A binder for this site on kinesin light chain from Rotaria had to fit a helical surface of mixed chemistry, where acidic and basic side chains lay among serines, tyrosines and leucines. All structures and binding effects described here were inferred by computation, and none was observed experimentally.

Target sequence: MGKYPEALSFLEKALEMRKKTLPSNHTAIAASYNDIGLVYNNMDEYSKALSFHKKATEIREVILPANHPELATSYNNIGEVYTKMEKYSRALSYFEQALEIRKKILPSDHPDLAESYNNIGETYDEMGEYSMALSFYERTVEIGQSSLPPNHPRLQEYKRNIESVRKKL

Starting binder, the first parent sequence: MKYSEEFIKKLIEFLKEYLKERGIEVEIKLEEDGDDPYLALYAKKGELRYEDVFGAKDAFAKKFGVDLREVRRVQPEIVRR

With E47K and F54S, the binder likely ranked below the parent sequence. In the binder's second helix, F54 had lain against target E96, Q97 and E100, whereas serine offered only a hydrogen bond to E96. Loop residue 47 went from grazing target M132 to grazing E129. The pose shifted, and binder D58 lost its salt bridge to target K104. Removing the broad ring was a plausible cause, though the edits were not separated.

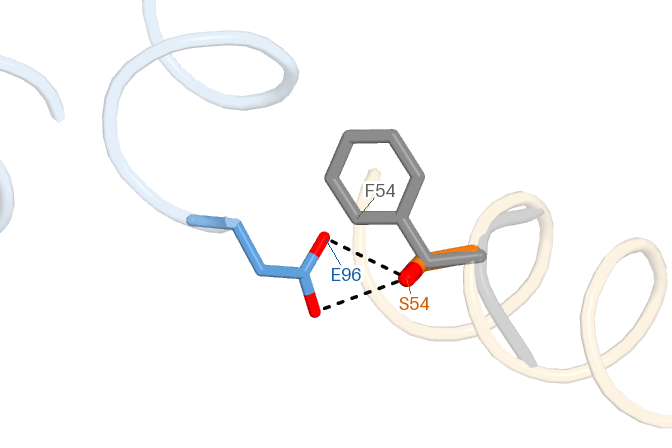
F54S near target E96, with the old binder laid onto the new pose; close-ups show the old side chain in gray, the new in orange and target residues in blue. In every panel, a dashed line is a polar contact in that particular model; a bond that most other predictions lack is treated as absent in the text.

For Y50K, the predicted call was much worse. Y50, also in the second helix, had rested on target L92, S93 and E96, and the lysine variant could not be placed reliably. A flexible, charged chain was probably a poor substitute for a flat ring beside leucine, even with a glutamate nearby.

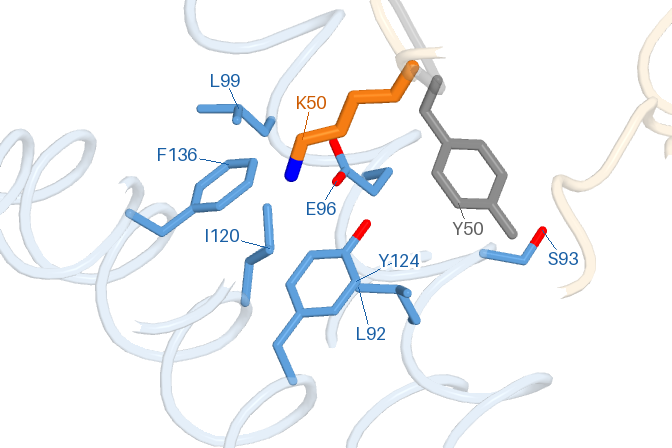
Y50K laid onto the parent's pose, with target residues including L92, S93 and E96.

The modelled interaction between the target and the F54L, R73M variant suffered badly. Leucine replaced the ring covering target E96, Q97 and E100, while methionine removed the charge that had paired R73, in the binder's third helix, with target E61. No dependable pose emerged, and either loss could have been responsible.

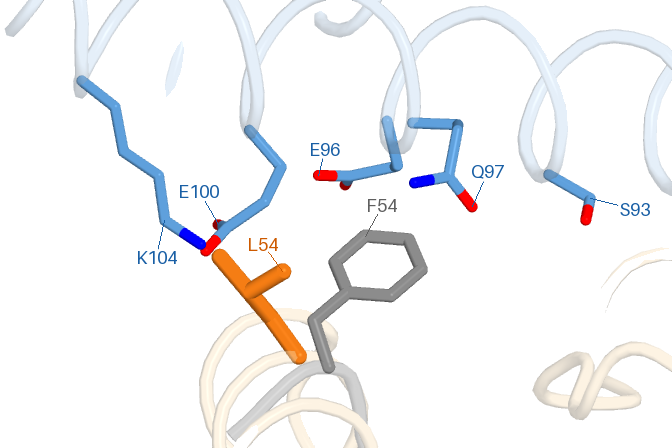
F54L laid onto the parent's pose, with target residues including E96, Q97 and E100.

With E77G, the binder likely fell far below the parent sequence. From the third strand, E77 had packed against target S89, hydrogen-bonded to it and formed a salt bridge with R90. Glycine merely brushed target E96, and the pose shifted, pulling binder Y50 off target L92 and S93. Having no side chain, glycine presumably left a gap and loosened the strand.

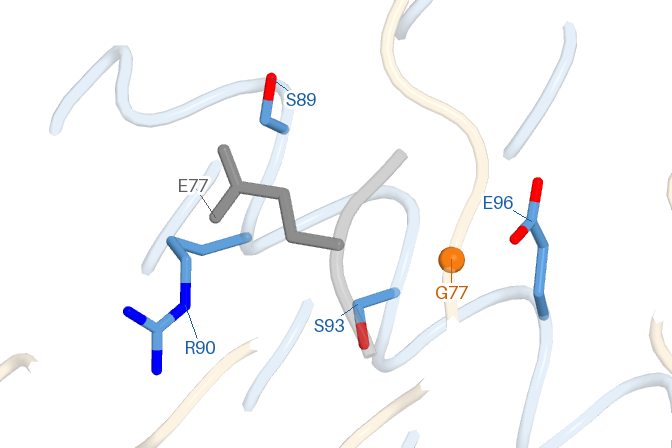
E77G with target S89, R90, S93 and E96.

For D33E with R69K, the predicted call was no real difference. The longer acid in the binder's loop traded a salt bridge with target R90 for one with K87, and packed against Y82. In the third helix, lysine kept arginine's contacts with target A66 and the L64 backbone, and bonded to the backbone of E61 instead of V62. Both edits preserved charge and seemed to find equivalent partners.

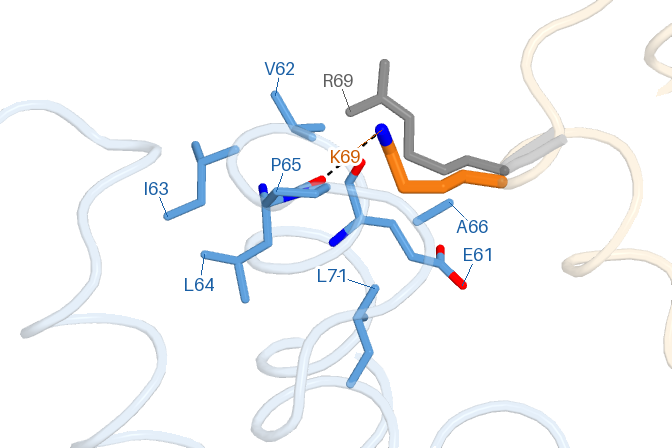
R69K with target residues including E61, V62, L64 and A66.

The modelled interaction of the R72K variant with the target suffered severely. R72, in the third helix, had hydrogen-bonded to target N67 and the A66 backbone while lying against Y75, Q97 and I101. Lysine kept the charge but gave no trustworthy pose, suggesting that this spot needed arginine's flat guanidinium group and its several hydrogen-bond donors.

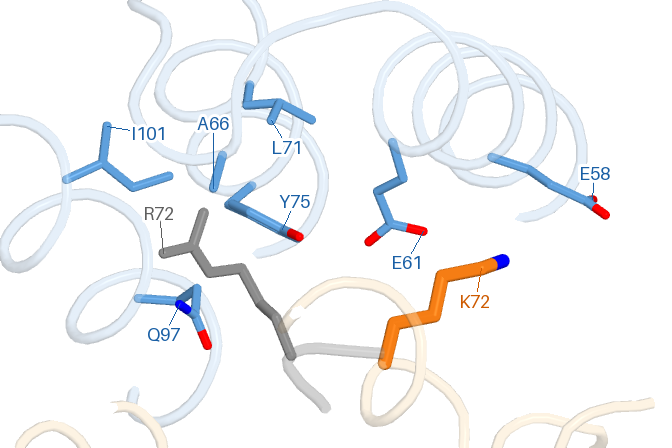
R72K laid onto the parent's pose, with target residues including A66, Y75, Q97 and I101.

With F54D and R69K, the binder likely ranked far below the parent sequence. It adopted a different pose, in which the aspartate met target S51 and K55, and binder K69 had no lasting partner. Since R69K had been tolerated alongside D33E, suspicion fell on F54D, which put a small acid where a ring had covered the target's acidic E96 and E100.

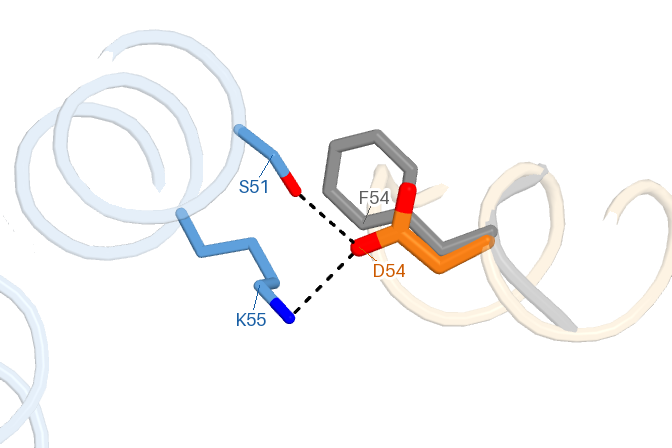
F54D with target S51 and K55, the old binder laid onto the new pose.

For D36E, the predicted call was essentially no change. This binder loop residue had only just reached target K54, and the extra methylene allowed a salt bridge. An ion pair on a flexible loop may have gained too little to offset the cost of shedding water.

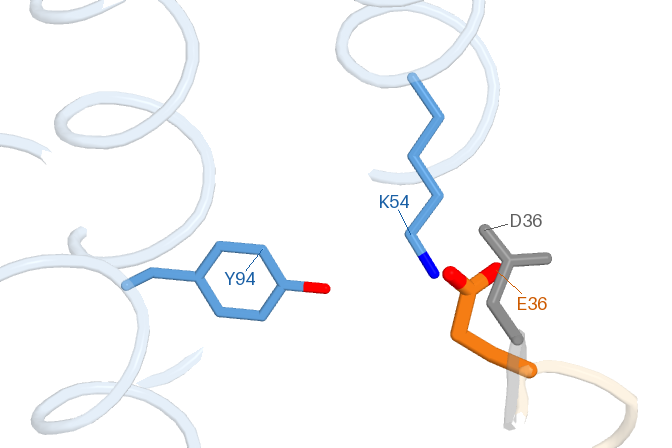
D36E with target K54 and Y94.

The modelled interaction with the target suffered in the Q75A variant. Q75, in the loop after the binder's third helix, had hydrogen-bonded to the side chain and backbone of target S93 and packed against Y94. Alanine touched target R90 instead, in a shifted pose that displaced binder Y50 from its usual patch. A methyl group was apparently too short and too nonpolar to hold this position.

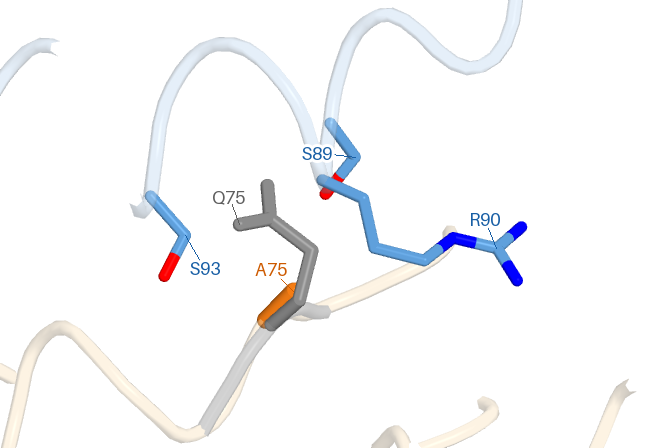
Q75A with target S89, R90 and S93, the old binder laid onto the new pose.

With I78Y, the binder likely dropped far below the parent sequence. I78, in the third strand, had made only glancing contact with target S89, yet the tyrosine variant had no reliable pose. So slight a contact did not explain the result; the bulky ring may have disturbed the binder's own packing.

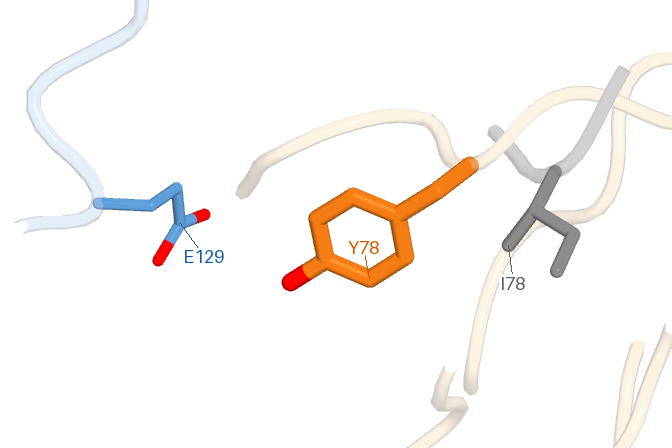
I78Y with target E129.

For Q75N, the predicted call was about even. The shorter amide gave up glutamine's bonds to target S93, but hydrogen-bonded to Y94 and Q97 and stayed against the Y94 ring. Set beside the alanine result, this suggested that the position needed a polar group within reach of the target, with some freedom in its partners.

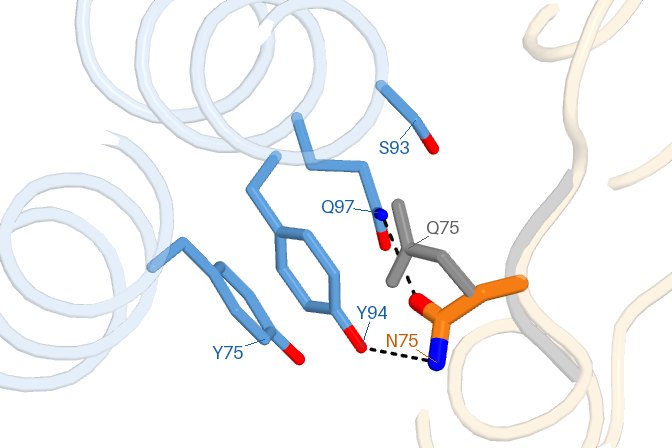
Q75N with target Y75, S93, Y94 and Q97.

The modelled interaction between the target and the E77V variant benefited. Valine kept the packing against target S89 while giving up the hydrogen bond to it and the salt bridge to R90. Elsewhere, the backbone of binder D36 bonded to target R90, and binder L68 left target A66. Together with the glycine result, this implied that filling the space mattered more than charge, and valine's branched side chain also suits a strand. This variant became the parent sequence.

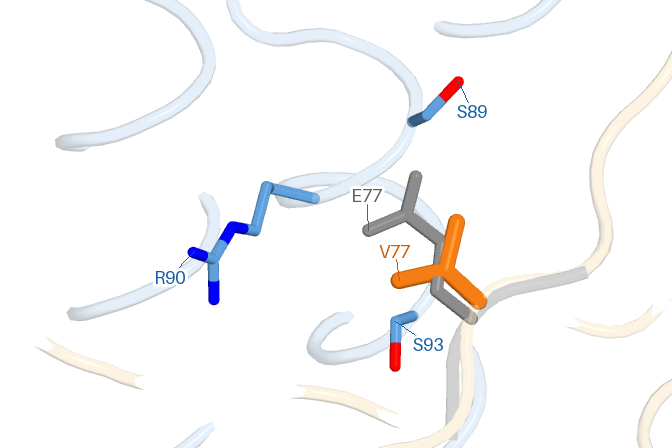
E77V with target S89, R90 and S93.

With Q75K and R80K added, the binder likely ranked above the new parent sequence. Where glutamine had been left packing only on target Y94, lysine retained that contact, formed a salt bridge with target E61, and both packed against and hydrogen-bonded to target Y75. Near the binder's C-terminus, K80 lost arginine's hold on target Y124, while binder D36 gained a salt bridge to target R90. The reach and charge of K75 offered the likelier explanation, but neither edit was tried alone. Both were carried forward.

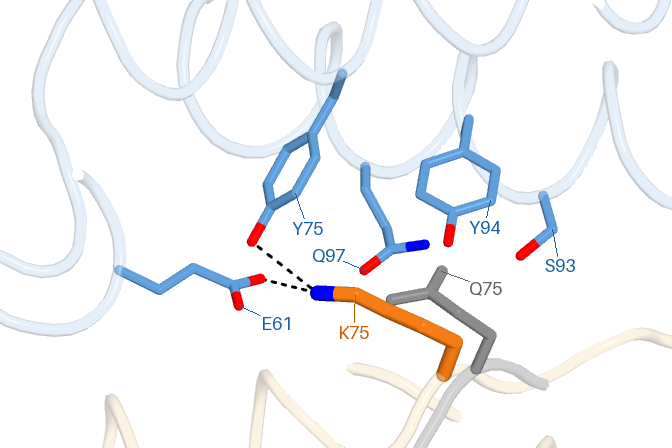
Q75K with target E61, Y75, S93, Y94 and Q97.

For E13D, the predicted call was no appreciable difference. Neither acid made lasting contact with the target from the binder's first helix, so shortening the side chain had little to disturb.

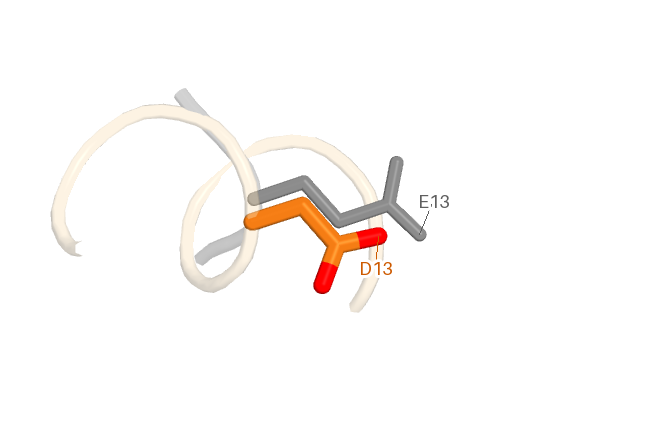
E13D, with no target residue close enough to be drawn.

The modelled interaction was largely unaffected in the D58E variant. From the second helix, both acids paired with target K104 while sitting near the like-charged E100, so the added length probably left that balance intact. In a binder loop, D35 picked up contacts with target K54, Y82 and R90 as D36 lost its bridge to R90. The parent sequence was retained.

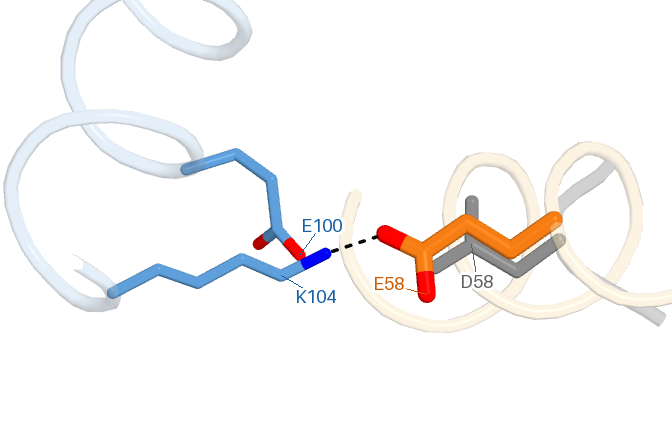
D58E with target E100 and K104.

With E32K, the binder likely ranked alongside the parent sequence. This first-strand position had no persistent target contact before or after, which may be why reversing its charge mattered so little.

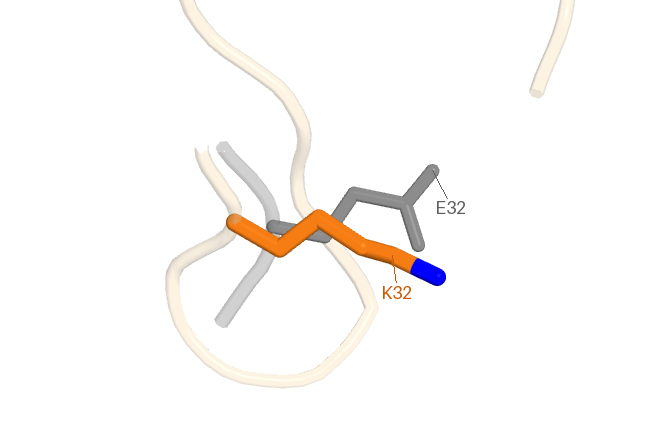
E32K, with no target residue close enough to be drawn.

For V79E, the predicted call was much worse. V79, in the loop after the third strand, had no stable target contact, yet glutamate left the complex without a credible pose. The contacts gave no explanation, though a charge replacing a hydrophobic side chain could have upset the binder's fold.

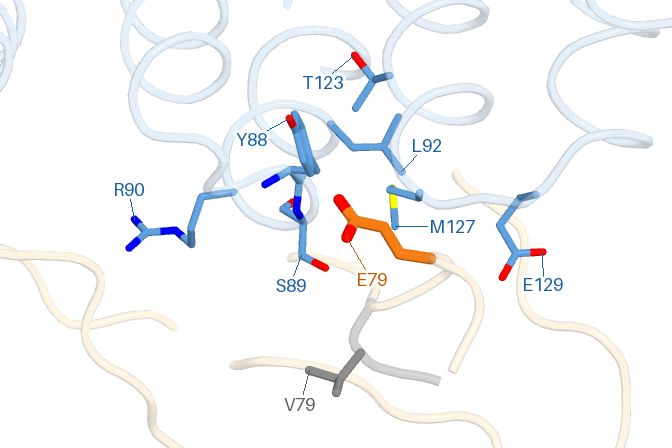
V79E laid onto the parent's pose, with target residues including Y88, L92, M127 and E129.

The best design overall carried Q75K, E77V and R80K. It was predicted to be a far better binder than the start, with a confidently modelled interface.

Final sequence: MKYSEEFIKKLIEFLKEYLKERGIEVEIKLEEDGDDPYLALYAKKGELRYEDVFGAKDAFAKKFGVDLREVRRVKPVIVKR

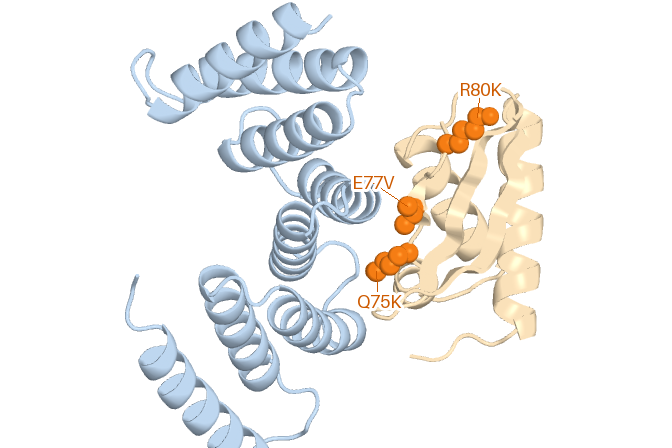
The whole final complex, with the target in pale blue, the binder in pale orange and the side chains that differ from the start as orange spheres.

The predictions favored a binder with an aromatic ring at position 50, over target L92, S93 and E96, and probably another at 54, over target E96, Q97 and E100, although 54 was never edited alone. They favored arginine at binder position 72, bonded to target A66 and N67, and a compact, branched side chain at 77 against target S89. Binder position 75 called for a polar side chain, and in the best design it was a lysine reaching target E61, Y75 and Y94. Around these, binder acids at 33, 36 and 58 met the target's basic residues and tolerated extra length.

The changes to avoid were replacing either ring, exchanging R72 even for lysine, and trimming position 75 to alanine or 77 to glycine. The predictions also disfavored a bulky ring at binder position 78 and an acid at 79, even though the original residues there scarcely met the target.